The target is a PRC-barrel domain-containing protein.

Target sequence: MRFCDLTEKEVINVCDCKCLGNVHDLDIDECDGTIRALIVPGPGKWFGCFCREFELFIPWCKIVRIGPDIILVDIDEKEAKHKV

Starting antibody Fv, each chain numbered sequentially: VH: QVQLVQSGAEVKKPGASVKVSCKASGYNSINYTDHWVRQAPGQGLEWMGYIKMEYDYIKYNEKFKGKATMTSDTSASTAYMELSSLRSDDTAVYYCARYNQVGEAEYYWGQGTTVTVSS VL: DIVMTQSPSTLSASVGDRVTITCKASQSIYYFLAWYQQKPGKAPKLLISDASILHSGVPSRFSGSGSGTEFTLTISSLQPDDFATYFCQQQFSLPYTFGQGTKLEIK

Modelled complex:
Amino acid sequence: MRFCDLTEKEVINVCDCKCLGNVHDLDIDECDGTIRALIVPGPGKWFGCFCREFELFIPWCKIVRIGPDIILVDIDEKEAKHKV
Amino acid sequence: QVQLVQSGAEVKKPGASVKVSCKASGYNSINYTDHWVRQAPGQGLEWMGYIKMEYDYIKYNEKFKGKATMTSDTSASTAYMELSSLRSDDTAVYYCARYNQVGEAEYYWGQGTTVTVSS
Amino acid sequence: DIVMTQSPSTLSASVGDRVTITCKASQSIYYFLAWYQQKPGKAPKLLISDASILHSGVPSRFSGSGSGTEFTLTISSLQPDDFATYFCQQQFSLPYTFGQGTKLEIK
Repeated sequence: MRFCDLTEKEVINVCDCKCLGNVHDLDIDECDGTIRALIVPGPGKWFGCFCREFELFIPWCKIVRIGPDIILVDIDEKEAKHKV
Repeated sequence: QVQLVQSGAEVKKPGASVKVSCKASGYNSINYTDHWVRQAPGQGLEWMGYIKMEYDYIKYNEKFKGKATMTSDTSASTAYMELSSLRSDDTAVYYCARYNQVGEAEYYWGQGTTVTVSS
Repeated sequence: DIVMTQSPSTLSASVGDRVTITCKASQSIYYFLAWYQQKPGKAPKLLISDASILHSGVPSRFSGSGSGTEFTLTISSLQPDDFATYFCQQQFSLPYTFGQGTKLEIK
């Protein structure tokens, strides 16, 4: 599976059936090269400045299923928010 | 190809405990989730919980919290489930199943472990 | 918990028949549903994942369809090896509940 294949899938949170958007980045453990999390950006802010207030940090262990067109996750959105 | 081999059948008295093992052949993966499912005699299938060995991440069916304790030995690619305070209604076949959360969502089932609790 | 209701509970059919089993979820599970075959004394065997994806090595006479709350498993031409009990399982949210099963018997 290539990273661009992940970015084409919608991320859906099981607990509220909310579409969280698409994966835009990965958090990788520099020591062993494993994937720690999927990164889903929050809504864009500051047109022309591209400052983002937060992103969703979705630990790999919270993934339920990586399907053909949906990534199903089980997260608490409040806990997953990381300020950029 | 993943193969799951479970520990042998157990006969226990009420109040005892039992620990069922499930050894997977082949390599581990961050995409594998090991599930436990029970089937009481003449009944349907009941999901008990899963463990992700690579993360020590565990989820239980609330119905079985306090009854079942899931653990693993990642280096041995072995999942365990301990059932405590056995009662006659804990008599069932207990299956482990390895789920690949990526691709075809493949499931590899163990042969089942029969636990009989007789008074 | 999401309740999975299968129909019929028992189905009698002959070799060569087209058989349809239905599974209904108490809420939307998108396409996160699996179908299993189980023979007496054996572990369940995966047939269909994600509602419609045929598992590797499963004969093409098996097919699955549906999304949301209603799903079907179809056997286009029943063979002697197909007499078994069939279960659906939702894989959307915990606990991952199974349907009660459909016993397919020889007529």

All structures and binding effects here are computed, so they would need confirming by experiment.

## Design 1

Carrying heavy-chain Gly103Trp and light-chain Tyr31Asn, the binder is predicted to attach about as firmly as the template (the best design so far, here the starting Fv). The tryptophan trades glycine's backbone hydrogen bond to target Arg65 for one to Ile66, and packs against Met1 and Ile66 through Pro68. The shorter asparagine gives up tyrosine's packing and hydrogen bonds at target Asp69 and Ile70. Gain and loss may cancel, and neither substitution is kept.

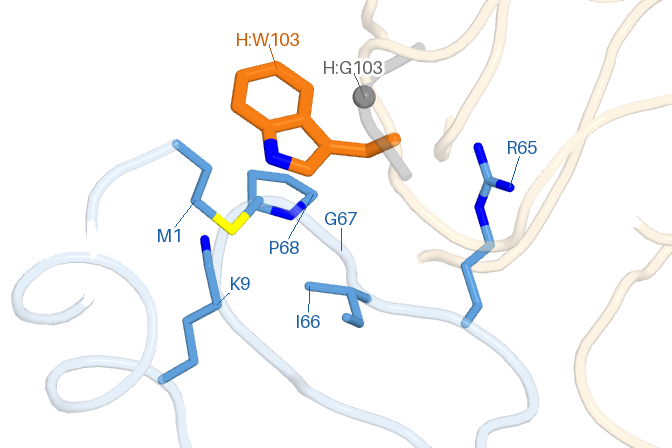
Heavy-chain Gly103Trp near target Met1 and Arg65 through Pro68, with the old side chain gray, the new orange and the target blue. Dashes in these pictures mark polar contacts in a single prediction; the discussion ignores those that don't recur across predictions.

## Design 2

Heavy-chain Ile30Met and Lys52Tyr plus light-chain Phe92Glu yield a far looser predicted binder. In the template, Ile30 touches target Trp60, Lys52 hydrogen-bonds to the backbone of target Cys61 and Ile63, and Phe92 covers target Val14, Cys17 and Leu72. A charge on that greasy patch could be costly, but no reliable pose emerges to check this.

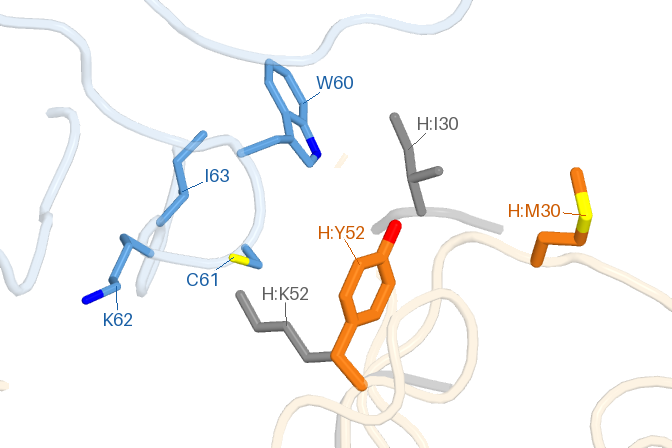
Heavy-chain Lys52Tyr and Ile30Met, overlaid on the template pose, near target Trp60 through Ile63.

## Design 3

The variant with heavy-chain Ala105Trp and light-chain Tyr31Trp and Phe32Ile is expected to bind much worse. Its placement is uncertain. It alters both light-chain rings lying against target Ile70 and adds bulk near Arg65, so I suspect poor fit.

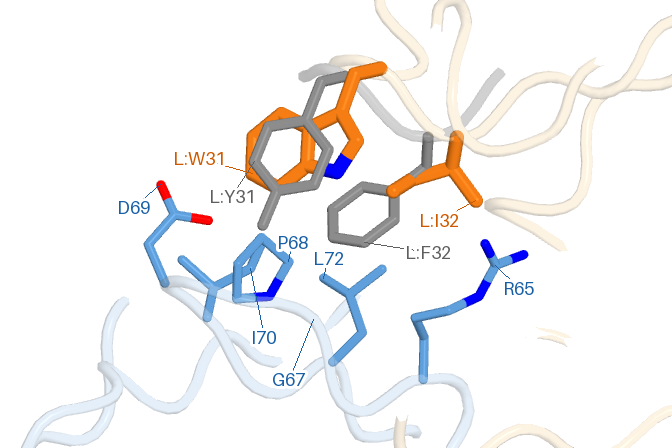
Light-chain Tyr31Trp and Phe32Ile beside target Arg65, Asp69, Ile70 and Leu72.

## Design 4

With heavy-chain Lys52Arg and Tyr99Leu and light-chain Ile29Val, computed binding comes out weaker than the template's. Arginine preserves the hydrogen bonds to the target backbone but loses packing on Cys61, while the other new residues make no stable contact. Heavy-chain Ile30 and Tyr55 also leave target Trp60, which may outweigh a new salt bridge from heavy-chain Lys59 to target Asp74.

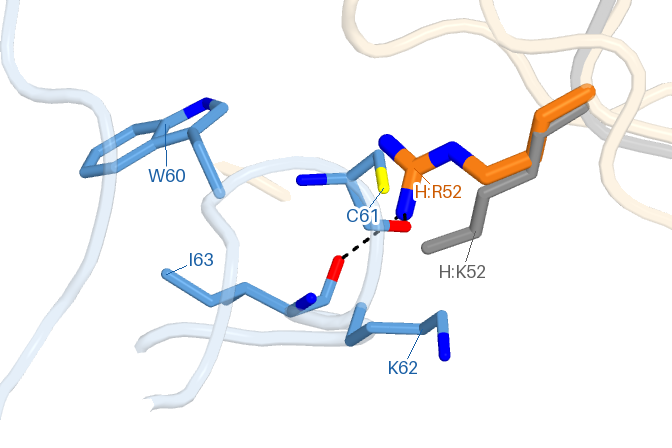
Heavy-chain Lys52Arg near target Trp60 through Ile63, with the template overlaid on the new pose.

## Design 5

Carrying heavy-chain Val102Phe and light-chain Asp50Gln and Leu94Lys, the binder is predicted to attach far less firmly. Val102 originally rests on target Ile66, Leu94 grazes target Asp74, and Asp50 pairs with target Arg65. Neutral glutamine cannot preserve that salt bridge, a plausible cause, though the pose is unresolved.

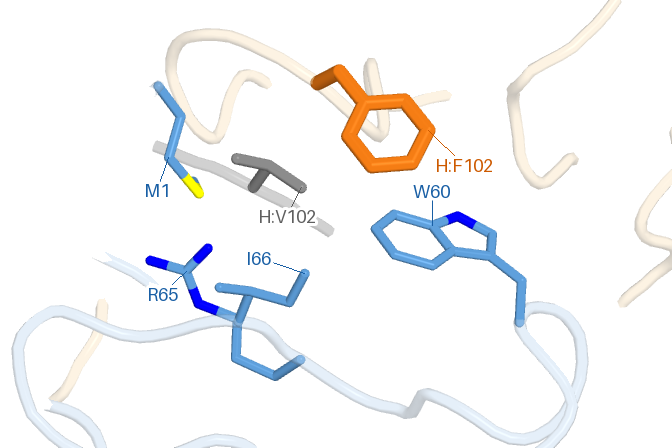
Heavy-chain Val102Phe, overlaid on the template pose, near target Trp60, Arg65 and Ile66.

## Design 6

Heavy-chain Lys52Phe with light-chain Phe32Met and Phe92Glu yields a much looser binder in the prediction. No dependable structure results. Both light-chain rings on target Leu72 are gone, and phenylalanine cannot supply lysine's hydrogen bonds; either loss could matter.

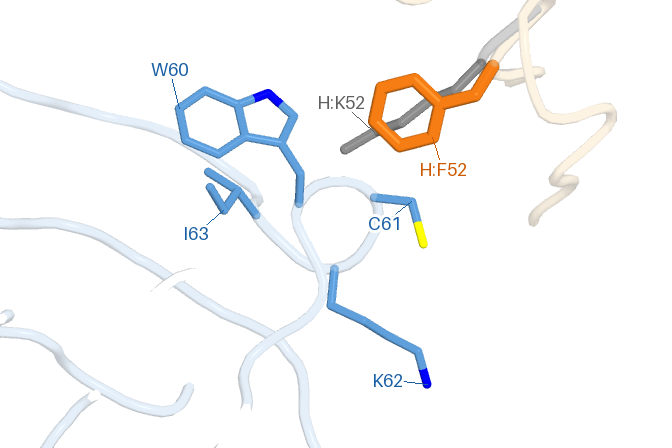
Heavy-chain Lys52Phe, overlaid on the template pose, near target Trp60 through Ile63.

## Design 7

The variant with heavy-chain Ile30Leu and light-chain Tyr31Phe and Asp50Lys is modelled to bind far worse. Without a trustworthy pose, we have only chemistry to go on. Leucine is a mild change beside target Trp60, but phenylalanine lacks the hydroxyl for bonding to Asp69, and lysine probably repels Arg65.

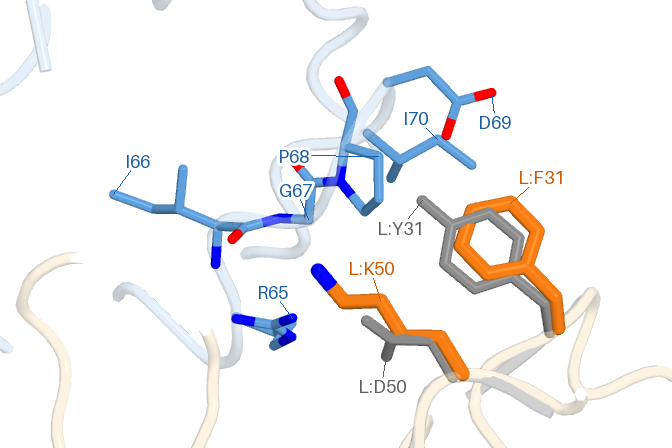
Light-chain Tyr31Phe and Asp50Lys, overlaid on the template pose, near target Arg65 through Ile70.

## Design 8

With heavy-chain Lys52Val and Tyr55Ile, predicted binding comes out much weaker. The complex is poorly defined, but these branched side chains presumably replace neither lysine's bonds to the target backbone nor tyrosine's broad contact with target Trp60 and Cys61.

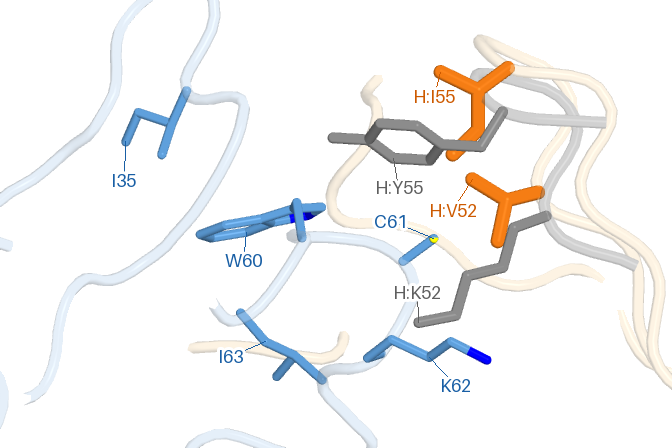
Heavy-chain Lys52Val and Tyr55Ile beside target Ile35 and Trp60 through Ile63.

## Design 9

Carrying heavy-chain Gln101Phe and Val102Trp and light-chain Phe32Val, the binder is expected to hold less firmly. Both new rings pack against target Trp60 and Ile66, but their loop loses its backbone hydrogen bonds to Arg65 and Ile66. Valine no longer reaches target Ile70, and light-chain Tyr31 loses its bond to target Asp69. The added contacts apparently fail to compensate.

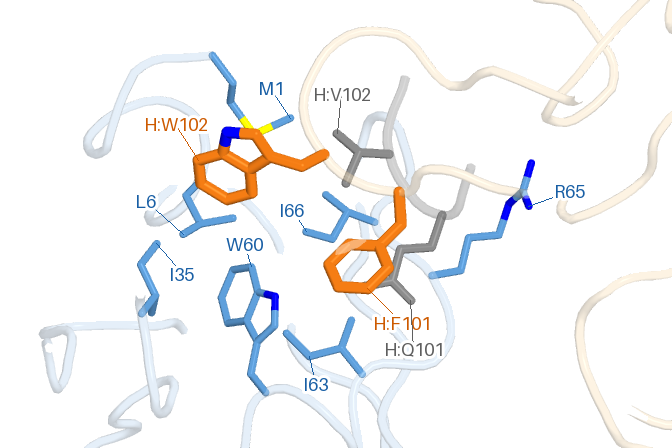
Heavy-chain Gln101Phe and Val102Trp near target Trp60, Ile63, Arg65 and Ile66.

## Design 10

Heavy-chain Tyr55Met, Gln101Trp and Ala105Asp yield a looser predicted binder. Methionine keeps the packing on target Trp60 and Cys61, and aspartate makes no lasting contact. Tryptophan reaches target Trp60 but drops the backbone bond to Arg65. Heavy-chain Ile30 and Asn31 lose their hold on that same Trp60, perhaps through crowding.

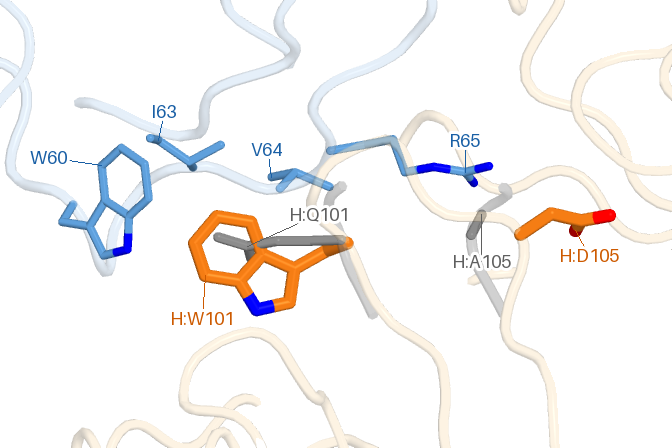
Heavy-chain Gln101Trp and Ala105Asp near target Trp60 and Ile63 through Arg65.

## Design 11

The variant with heavy-chain Lys52Met and light-chain Tyr31Arg is predicted to bind much worse. Methionine lacks lysine's hydrogen-bond donor, and arginine may fit target Pro68 through Ile70 less well than a ring. The pose is too uncertain to test either idea.

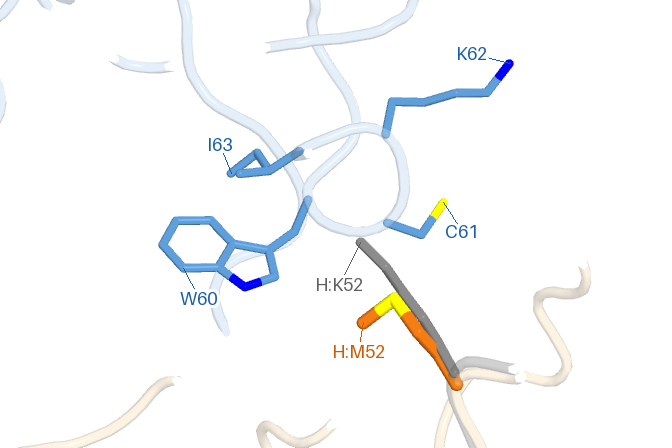
Heavy-chain Lys52Met, overlaid on the template pose, near target Trp60 through Ile63.

## Design 12

With heavy-chain Asn31Ser and Ala105Gly, computed binding comes out stronger, and both enter the template. Serine gives up asparagine's hydrogen bond to target Trp60, but neighbouring heavy-chain Ile30 now makes one through its backbone and also packs against target Thr34. Glycine, like alanine, only brushes target Arg65. Smaller residues may let the loops settle better.

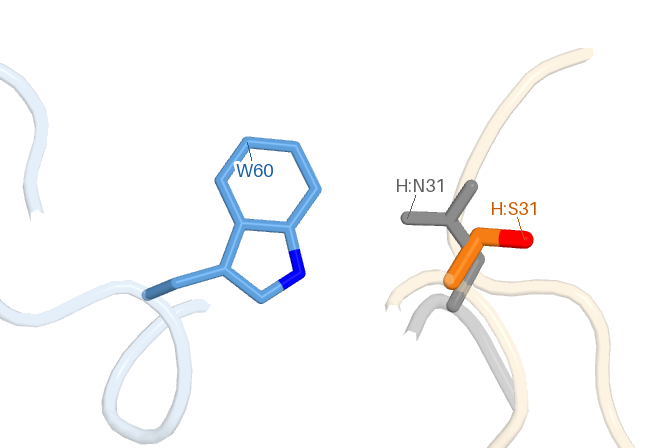
Heavy-chain Asn31Ser beside target Trp60.

## Design 13

Carrying heavy-chain Tyr55Val and Tyr99Phe and light-chain Phe32Arg, the binder is expected to attach far less firmly than the new template. No clear pose emerges. Valine removes a ring from target Trp60 and a hydrogen bond to Ile35's backbone, while arginine puts a probably unwelcome positive charge beside target Arg65.

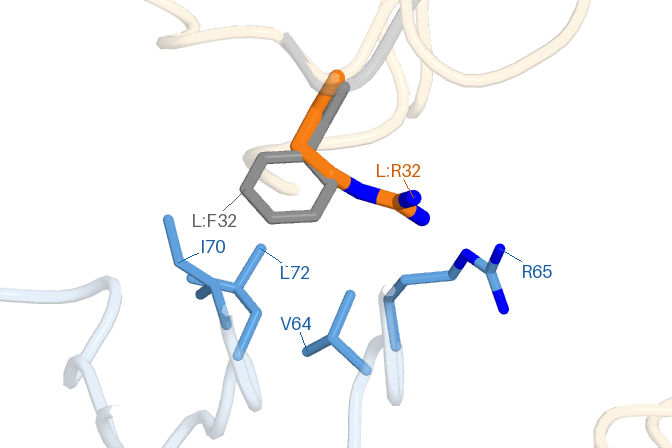
Light-chain Phe32Arg, overlaid on the template pose, near target Arg65, Ile70 and Leu72.

## Design 14

Heavy-chain Lys52Leu and light-chain Tyr30His yield a far looser modelled binder. Leucine still touches target Cys61 but cannot hydrogen-bond to the backbone there. Histidine loses tyrosine's packing on target Ile12 and only skims Ile70. Either loss could be responsible.

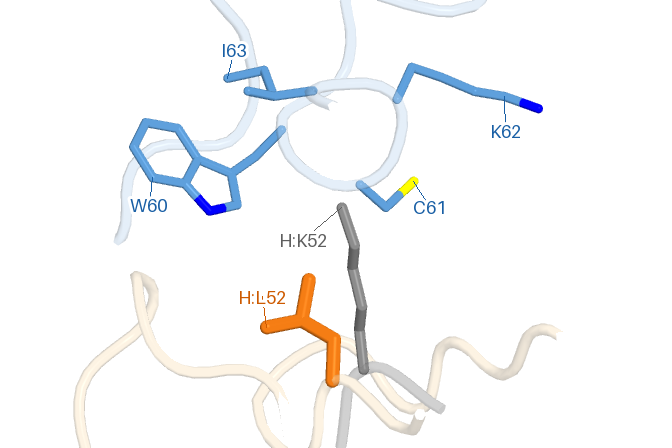
Heavy-chain Lys52Leu beside target Trp60 through Ile63.

## Design 15

The heavy-chain Tyr57Leu and Tyr99Glu variant is predicted to bind much worse. It removes the ring on target Cys61 and Lys62 and introduces a charge near Val64 and Arg65. With no credible pose, the cause stays open.

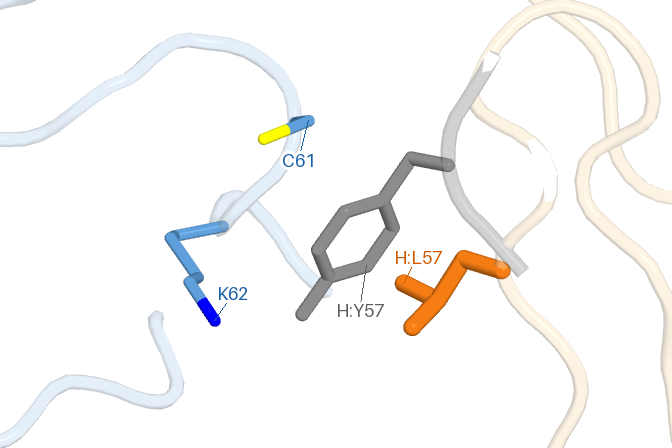
Heavy-chain Tyr57Leu beside target Cys61 and Lys62.

## Design 16

With heavy-chain Lys52Tyr and light-chain Tyr96Trp, predicted binding comes out stronger, and both join the template. Tyrosine exchanges lysine's bonds to the target backbone for a hydrogen bond to Trp60, and packs against Trp60 and Cys61. The new tryptophan, like its predecessor, hardly reaches target Val64. Heavy-chain Ile30 loses its contacts, but heavy-chain Lys59 and Tyr99 engage target Asp74 and Arg65 respectively.

A ring that also hydrogen-bonds may suit position 52, although neither substitution is isolated. Lys52Tyr also appears in design 2, so its companions there look more suspect.

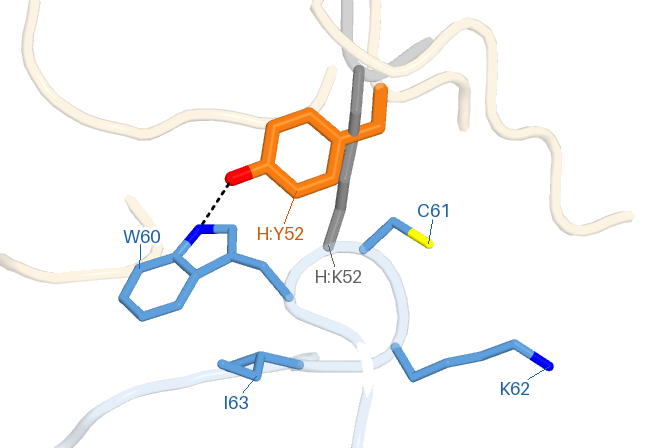
Heavy-chain Lys52Tyr beside target Trp60 through Ile63.

## Design 17

Carrying heavy-chain Glu54Tyr, Gln101Ile and Tyr107Met, the binder is expected to attach more firmly, and it becomes the template. Isoleucine gives up hydrogen bonds to target Ile63 and Arg65, but packs against Val64 and keeps the backbone pairing with Ile66. That hydrophobic fit may explain the gain. Positions 54 and 107 make no stable contact before or after, though indirect effects are possible.

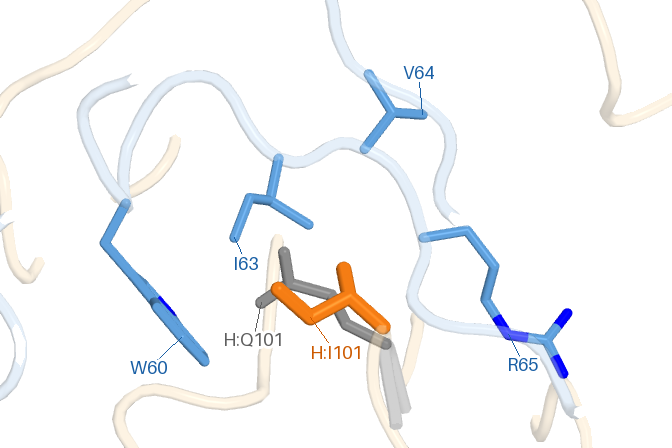
Heavy-chain Gln101Ile near target Trp60 and Ile63 through Arg65.

## Design 18

Heavy-chain Tyr52Ile, Tyr57Phe and Gly105Gln yield a looser predicted binder and are dropped. The pose changes: isoleucine meets target Leu72 instead of Trp60 and Cys61, phenylalanine moves from target Cys61 and Lys62 to Val14, and glutamine finds no steady partner. The tyrosines may help hold the binder's orientation.

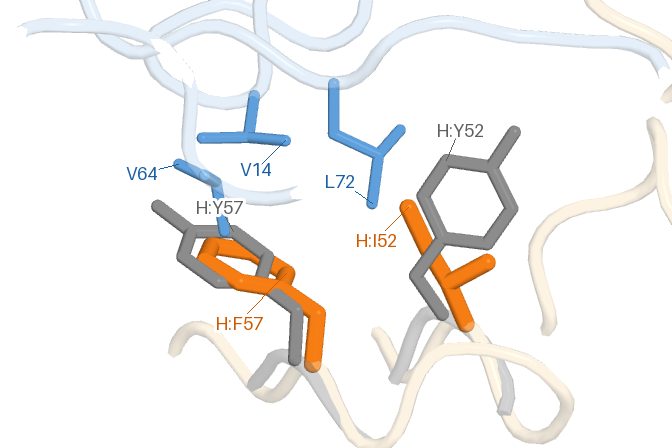
Heavy-chain Tyr57Phe and Tyr52Ile near target Val14, Val64 and Leu72, with the template overlaid on the new pose.

## What the predictions favor

Design 17 is the overall best, with a confidently modelled interface and far better predicted binding than the start. It carries heavy-chain Asn31Ser, Lys52Tyr, Glu54Tyr, Gln101Ile, Ala105Gly and Tyr107Met, plus light-chain Tyr96Trp.

Final sequence: VH: QVQLVQSGAEVKKPGASVKVSCKASGYNSISYTDHWVRQAPGQGLEWMGYIYMYYDYIKYNEKFKGKATMTSDTSASTAYMELSSLRSDDTAVYYCARYNIVGEGEMYWGQGTTVTVSS VL: DIVMTQSPSTLSASVGDRVTITCKASQSIYYFLAWYQQKPGKAPKLLISDASILHSGVPSRFSGSGSGTEFTLTISSLQPDDFATYFCQQQFSLPWTFGQGTKLEIK

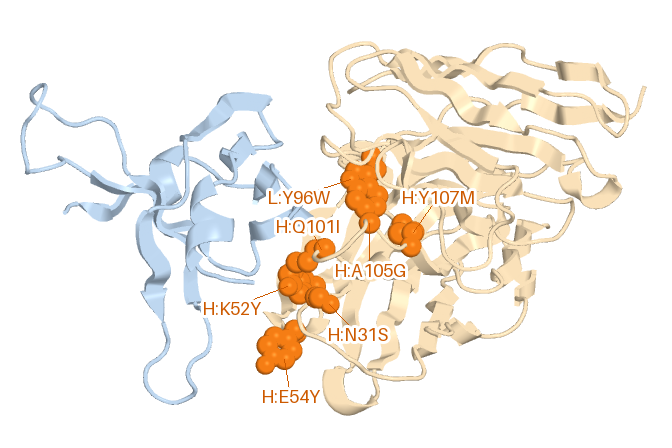
The final complex, with the target pale blue, the binder pale orange and substituted side chains as orange spheres.

Because the substitutions come in groups, preferences at single positions are inferences. On the heavy chain, the predictions favor tyrosines at 52, 55 and 57 against target Trp60 through Lys62, with Lys59 pairing with target Asp74. Position 101 seems to suit a medium-sized hydrophobic residue that covers target Val64 while its backbone bonds to Ile66.

On the light chain, they favor aromatics at 30, 31, 32 and 92 over target Ile12, Pro68, Ile70 and Leu72, with a hydroxyl at 31 for target Asp69. Target Arg65 appears best served by acidic light-chain Asp50, supported by heavy-chain Tyr99 and the Gly103 backbone.

They disfavor designs with a purely nonpolar side chain at heavy-chain 52, a bulky ring at heavy-chain 101, charges replacing the light-chain contact aromatics, or no acid at light-chain 50.